Side-chain changes in an antibody Fv against a TNase-like protein

The starting design is an antibody Fv that sits against several strands and loops of a TNase-like domain-containing protein from Alphaproteobacteria. All structures here are computed models, and the binding outcomes are predictions drawn from them rather than measurements.

Target sequence: MAACSAERDIGPEPVTEIVWFDGDSGAINGVDFRLADVDAPETGPLKSRGGAQCENERARGFAAKKFMMDATSSASIRITQSIGADRYDREIIRIEVNGEDLAQLGVSAGHLAPWPHRGSKALKAKPDWCK

Starting design: VH: EVQLQESGPSLVKPSQTLSLTCSVTGDSVTSDSWSWIRKFPGNKLEYMGYIHDSGSTYYHPSLKSRISITRDTSKNQYYLQLNSVTTEDTATYYCARRTLDYWGQGTSVTVSS VL: DIVLTQSPATLSVTPGDSVSLSCRASQSVNNRLHWYQQKSHESPRLLIKYASTLESGIPSRFSGSGSGTDFTLSINSVETEDFGMYFCQQKFRGPLTFGGGTKLEIK

Co-folded model of the target and the binder:
Amino acid sequence: MAACSAERDIGPEPVTEIVWFDGDSGAINGVDFRLADVDAPETGPLKSRGGAQCENERARGFAAKKFMMDATSSASIRITQSIGADRYDREIIRIEVNGEDLAQLGVSAGHLAPWPHRGSKALKAKPDWCK
Amino acid sequence: EVQLQESGPSLVKPSQTLSLTCSVTGDSVTSDSWSWIRKFPGNKLEYMGYIHDSGSTYYHPSLKSRISITRDTSKNQYYLQLNSVTTEDTATYYCARRTLDYWGQGTSVTVSS
Amino acid sequence: DIVLTQSPATLSVTPGDSVSLSCRASQSVNNRLHWYQQKSHESPRLLIKYASTLESGIPSRFSGSGSGTDFTLSINSVETEDFGMYFCQQKFRGPLTFGGGTKLEIK
């Protein structure tokens, strides 16, 4: 029997409005979220808390944010998993866009990287975007 | 310790713009997210919207056409602007940290001709 | 929108009584249900987060329980400073909504 996430899939839930803060986080109707098991490059100024480590990372972060905005505009969007809340009060979710998993689309497009954070495959360090 | 203080007019005429200021101490307006909430007569609370630390905003759908939330990092303040008010906008307005653990004292606003 | 219905609307008690306040959601909010206290002429104060987690600095006579659609705030041995309004609030699905409140008043 395959194990599901800690919180069960709540089924298809249509999304009418989504606001992106960066390539892996945003808000749906005023509820903050983070995409599960991926990382986006940071968009913050260098040397700021939580900011990008290099100019290339920052540029890639804005490109990732734009990708997410474009991918979710005028599209059929559904929340397909709600895994739990993190310590920043964000819902950890997966989203489908026109039937395809958005996090996977972002990885395939090179805008996101896999970053599992639960179970035996959990990674502590975020991906290096300054290669 | 985080402290918030609302300021602005207590009386606004219909069709005018309501402008409120929240002054924040003990935290930076750019390192957290900040909300506006209002309480109508009869104890009905409405979450109006917030400005995220990235500068992006979210607004309640019923207000989206006439609300604006902005900030000024040099003054460590953030602002509510509500256009084209009516008597139905009469309420006590609160600023609060996004997690709703710190609130201002509230400011009463009456919309009346 | 998720509607939160609080009952009773008013609860009149004597200090020392133990009370329970109900909050019922129109659909599941999982455990993302929070409780606030608001005394006259004051701002709301967070008491309970995530249905049952007591906020730092809140007396242990306050407790919360429930999940899904049915939630309870309990006050064991009400003290005079506890009188005021109590609101529940959900943060599971937007827009964020509050209950209509329960007034706890002295008998």

Residues are numbered sequentially along each chain, not by an antibody numbering scheme. In CDR-H2, heavy-chain Tyr50, His52 and Ser56 gather around target Phe21, and Tyr50 also touches target Gly30 and hydrogen-bonds to Asp32. Heavy-chain Tyr58 lies over the target's Asn29–Gly30 loop and hydrogen-bonds to the Asn29 backbone. Heavy-chain Arg98, in CDR-H3, bonds to the backbone of target Gly30 and forms a salt bridge with Asp32, while heavy-chain Lys64, in the framework, pairs with target Glu17. Light-chain Arg32 and Arg93 pair with target Glu91 and Glu13, respectively, and light-chain Tyr50 rests on target Ala85 and hydrogen-bonds to Asp89. Each variant is made from the running best and compared with it.

Light-chain Phe92His, in CDR-L3, is predicted to be affinity-lowering. The phenylalanine grazes target Val31, Ser82 and Glu91, whereas histidine keeps only a faint touch on Val31. A smaller, more polar ring may cover this surface less well, though the contacts lost are light ones. The starting design remains the running best.

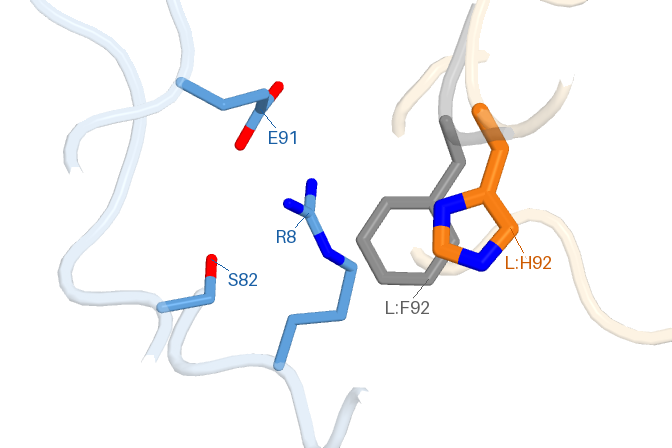
Light-chain Phe92His near target Arg8, Ser82 and Glu91, with the old side chain in gray, the new one in orange and target residues in blue. Each close-up shows one of several predicted models, with close polar atoms joined by dashes; the text goes by what most predictions agree on, which may be fewer bonds.

For the heavy-chain Ser56Glu variant, predicted binding to the target improves. Serine at this CDR-H2 position touches only target Phe21. Glutamate keeps that contact, adds one with Val19 and forms a salt bridge with Lys65 on a target helix. The longer side chain seems to suit the site in two ways, laying its methylene groups on the hydrophobic strand residues and bringing a negative charge to the lysine. This variant becomes the running best.

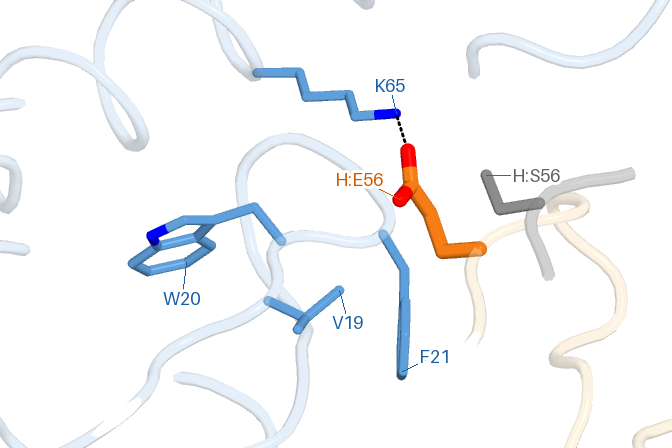
Heavy-chain Ser56Glu with target Val19, Trp20, Phe21 and Lys65.

In the model, light-chain Gly94Ala + Leu96Gly renders the binder far less sticky toward the target. Both positions are in CDR-L3, where Gly94 brushes target Asn29 and Val31, and Leu96 brushes Gly30 and Val31. The new alanine presses on Gly30, and the new glycine has no lasting contact. Heavy-chain Tyr50 also loses target Phe21, and heavy-chain Arg98 trades its bond to the Gly30 backbone for bonds to the backbone of target Tyr88 and Asp89. Moving a glycine within a loop can alter its shape, which may explain the shifted contacts, but neither change can be blamed alone. Both are dropped.

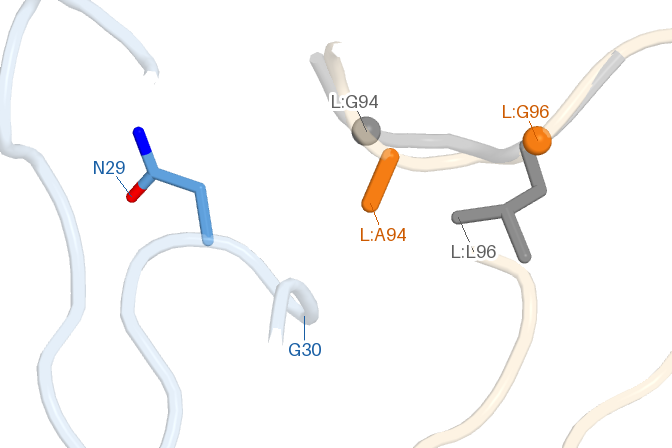
Light-chain Gly94Ala + Leu96Gly by target Asn29 and Gly30, with the old binder laid onto the new pose.

Heavy-chain Tyr58Phe is computed to be affinity-lowering. In the running best, this CDR-H2 tyrosine lies against target Asn29 and Gly30. Phenylalanine does the same and also touches Glu17, so lost packing does not explain the result. The hydroxyl may be useful beside this polar loop, although its hydrogen bond from the starting model is not seen in the running best. Tyrosine stays.

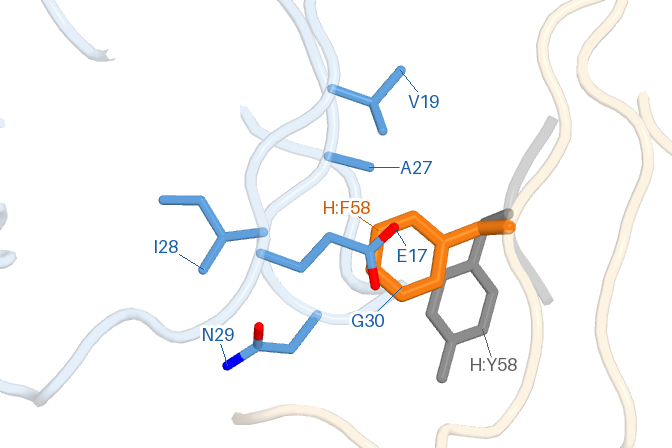
Heavy-chain Tyr58Phe with target Glu17, Val19, Ala27, Ile28, Asn29 and Gly30.

For the light-chain Leu96Phe variant, modeled binding is essentially unchanged. The larger ring turns leucine's glancing contact with target Gly30 and Val31 into proper packing. Meanwhile, heavy-chain Tyr50 gains a hydrogen bond to the Gly30 backbone, and heavy-chain Arg98 gives up its own, bonding to the target Tyr88 backbone and leaning on Asp32 instead. The gains and losses may simply cancel. The change is not kept.

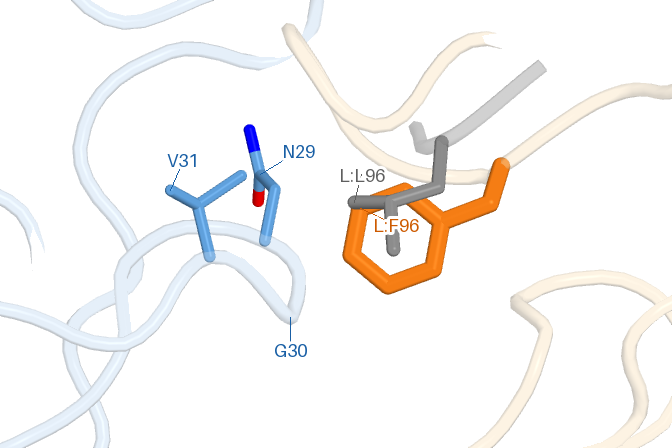
Light-chain Leu96Phe with target Asn29, Gly30 and Val31.

Light-chain Tyr50Ser, in CDR-L2, is expected to leave the binder no more or less sticky. Serine keeps neither the tyrosine's packing on target Ala85 nor its hydrogen bond to Asp89. However, light-chain Arg32 of CDR-L1 takes up both partners, touching Ala85 and engaging Asp89 through a salt bridge and a backbone hydrogen bond. That compensation plausibly covers the loss of the ring. The running best keeps its tyrosine.

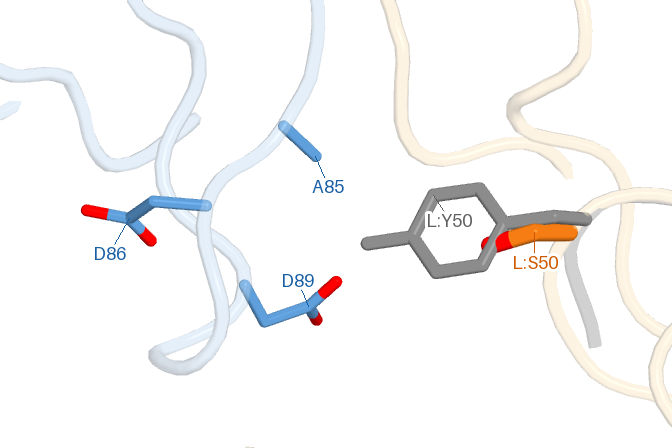
Light-chain Tyr50Ser with target Ala85, Asp86 and Asp89.

Light-chain Tyr50Met is predicted to be affinity-preserving. Methionine only skims target Ala85 and does not replace the hydrogen bond to Asp89. Light-chain Arg32 again picks up Ala85 and the Asp89 salt bridge, and light-chain Phe92 settles against target Glu91. Neighbors appear able to fill in here, and the change is not carried forward.

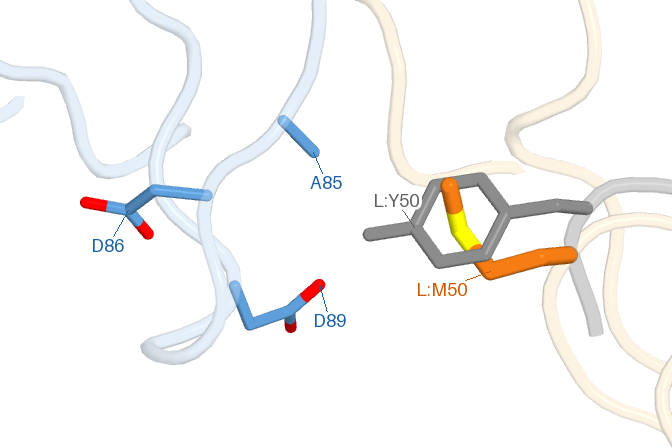
Light-chain Tyr50Met with target Ala85, Asp86 and Asp89.

For the light-chain Tyr50Arg variant, computed binding stays about the same. Arginine replaces the tyrosine's Ala85 packing and Asp89 hydrogen bond with a salt bridge to target Asp89. The charge matches this acidic patch but brings no net benefit, perhaps because the aspartate already had a polar partner. With small, hydrophobic and basic replacements all faring alike, the position looks permissive. Tyrosine stays.

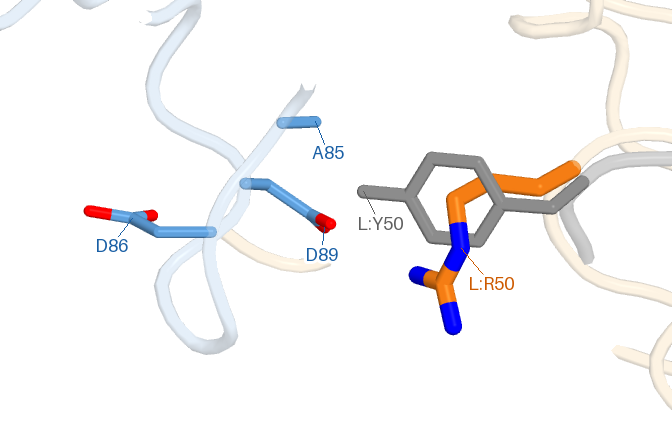
Light-chain Tyr50Arg with target Ala85, Asp86 and Asp89.

In the model, heavy-chain Tyr50His makes the binder less sticky toward the target. Histidine retains the hydrogen bond to target Asp32 and touches Gly30, but it loses the tyrosine's packing on Phe21. Heavy-chain Arg98 again leaves the Gly30 backbone for that of target Tyr88 and Asp89. Since the hydrogen bond survives, the result suggests that ring contact with Phe21 matters more at this position. The change is discarded.

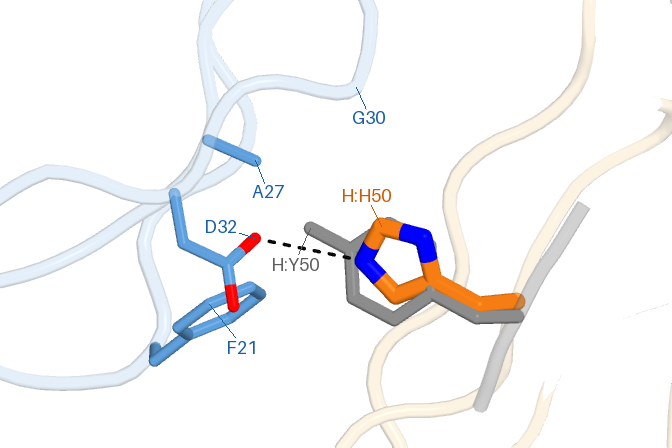
Heavy-chain Tyr50His with target Phe21, Ala27, Gly30 and Asp32.

Heavy-chain Tyr58Trp is computed to be affinity-enhancing. Tryptophan covers the same target residues as tyrosine, Asn29 and Gly30, and elsewhere light-chain Lys91 comes into contact with target Asp89. Glycine leaves the loop's backbone exposed, so a broader flat ring may fit against it more fully. Tryptophan also has a polar group, as tyrosine does and phenylalanine does not. Either feature could contribute, and the contacts do not decide between them. This variant becomes the running best.

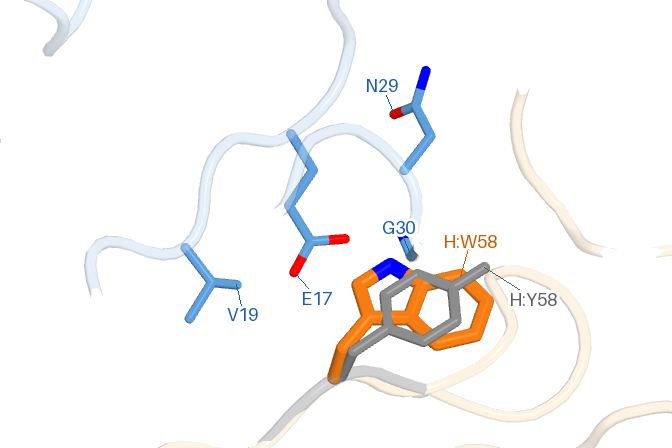
Heavy-chain Tyr58Trp with target Glu17, Val19, Asn29 and Gly30, with the old binder laid onto the new pose.

For the heavy-chain Tyr50Phe + light-chain Arg93Ile variant, predicted binding improves. Phenylalanine keeps the packing on target Phe21 and Gly30 but gives up the tyrosine's contact and hydrogen bond with Asp32. In CDR-L3, isoleucine loses the arginine's packing on target Ile10 and Glu13 and its Glu13 salt bridge, and only brushes Glu13 and Val31. Light-chain Lys91 loses some packing on target Asp89 but gains a salt bridge with Asp32, possibly using room vacated by the hydroxyl. Neither change is tested alone, so the credit belongs to the pair, and both enter the running best.

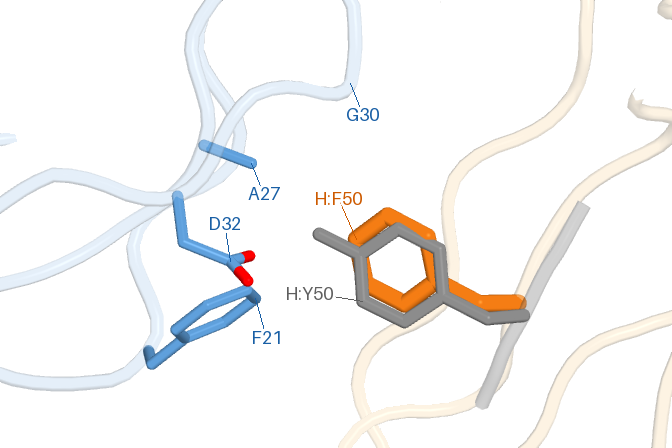
Heavy-chain Tyr50Phe with target Phe21, Ala27, Gly30 and Asp32.

Heavy-chain Ser54Ile + light-chain Gly94Arg is expected to render the binder far less sticky. Beforehand, the CDR-H2 serine lightly touches target Phe21, and the CDR-L3 glycine lightly touches Asn29 and Val31. The variant cannot be placed reliably on the target, so there are no new contacts to interpret. Both changes add bulk close to the target, making crowding a reasonable guess, but their effects cannot be separated. Neither is kept.

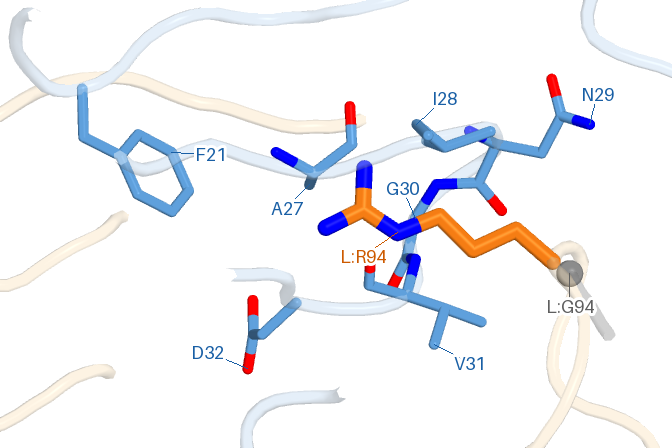
Light-chain Gly94Arg near target Phe21 and the stretch from Ala27 to Asp32, with the variant laid onto the earlier design's pose.

Light-chain Leu96Phe, made on the current running best, is predicted to be affinity-lowering. As before, the ring packs against target Gly30 and Val31, where leucine makes only light contact. This time light-chain Lys91 loses its salt bridges to target Asp32 and Asp89, and light-chain Arg32 leaves Gly84. New contacts appear from heavy-chain Ser54 to target Phe21, light-chain Tyr50 to Asp89 and light-chain Ile93 to Asn29. A change that was neutral earlier now carries a cost, perhaps because the altered interface accommodates the ring less easily. Leucine stays.

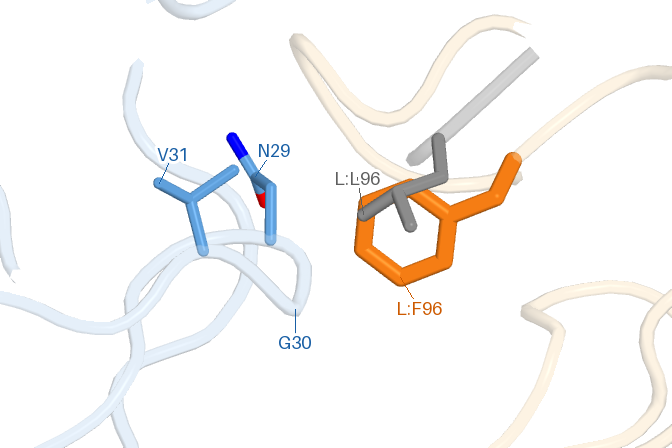
Light-chain Leu96Phe with target Asn29, Gly30 and Val31.

For the light-chain Leu96Thr variant, modeled binding holds about level. The smaller threonine makes no lasting target contact, suggesting that leucine's touch on Gly30 and Val31 contributes little. Light-chain Lys91 loses the same salt bridges here with no evident penalty, so their loss alone is unlikely to explain the phenylalanine result. The change is not adopted.

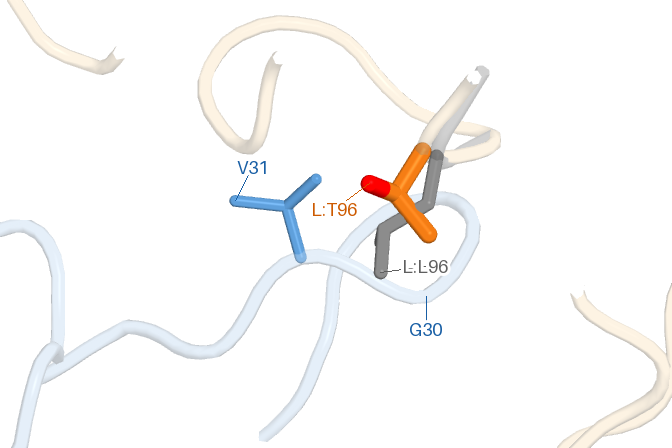
Light-chain Leu96Thr with target Gly30 and Val31.

In the model, heavy-chain Phe50Val leaves the binder less sticky toward the target. Valine keeps none of the ring's contact with target Phe21 and Gly30. Heavy-chain Arg98 shifts from the Gly30 backbone to that of target Tyr88, and light-chain Lys91 loses its salt bridge to Asp32. Together with the histidine result, this suggests that the position needs a ring large enough to reach Phe21, and that a small hydrophobic group is not sufficient. Phenylalanine stays.

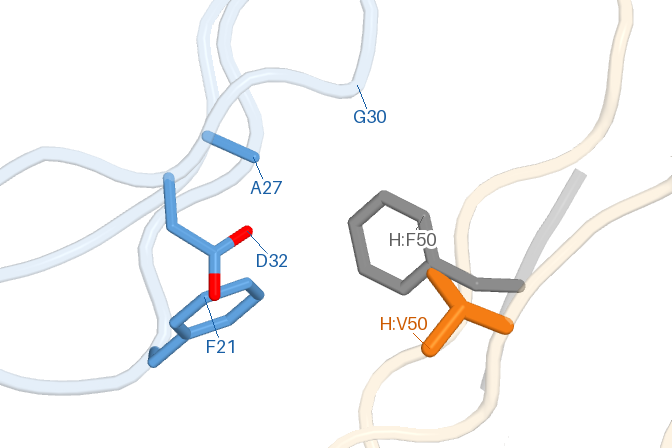
Heavy-chain Phe50Val with target Phe21, Ala27, Gly30 and Asp32.

The best design overall carries heavy-chain Tyr50Phe + Ser56Glu + Tyr58Trp and light-chain Arg93Ile. It is predicted to bind far better than the starting design, and its interface is modeled with confidence.

Final design: VH: EVQLQESGPSLVKPSQTLSLTCSVTGDSVTSDSWSWIRKFPGNKLEYMGFIHDSGETWYHPSLKSRISITRDTSKNQYYLQLNSVTTEDTATYYCARRTLDYWGQGTSVTVSS VL: DIVLTQSPATLSVTPGDSVSLSCRASQSVNNRLHWYQQKSHESPRLLIKYASTLESGIPSRFSGSGSGTDFTLSINSVETEDFGMYFCQQKFIGPLTFGGGTKLEIK

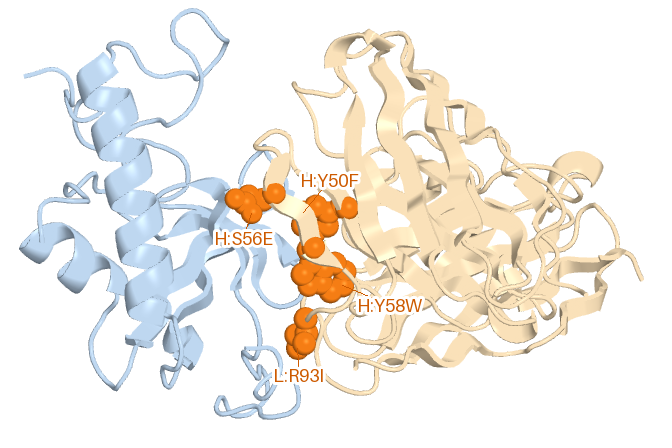
The final complex, with the target in pale blue, the binder in pale orange and the side chains that differ from the start as orange spheres.

Against this target, the predictions favor an aromatic CDR-H2 face over target Phe21 and the Asn29–Gly30 loop. That means a six-membered ring at heavy-chain 50, beside His52, and tryptophan at heavy-chain 58, with glutamate at heavy-chain 56 to cover target Val19 and pair with Lys65. Basic side chains meet the target's acidic strand residues in the final model: heavy-chain Arg98 at Asp32, light-chain Lys91 at Asp32 and Asp89, and light-chain Arg32 at Glu91. None of those three is changed directly, so their individual worth is untested. Phenylalanine is favored over histidine at light-chain 92, while light-chain 50 accepts varied side chains and the salt bridge to target Glu13 appears dispensable.

The predictions disfavor histidine or valine at heavy-chain 50, phenylalanine at heavy-chain 58 and, in the final setting, phenylalanine at light-chain 96, where leucine or threonine serves. Light-chain Gly94 is safest left alone, since both variants that replace it are predicted to bind far worse, although each also carries a second change.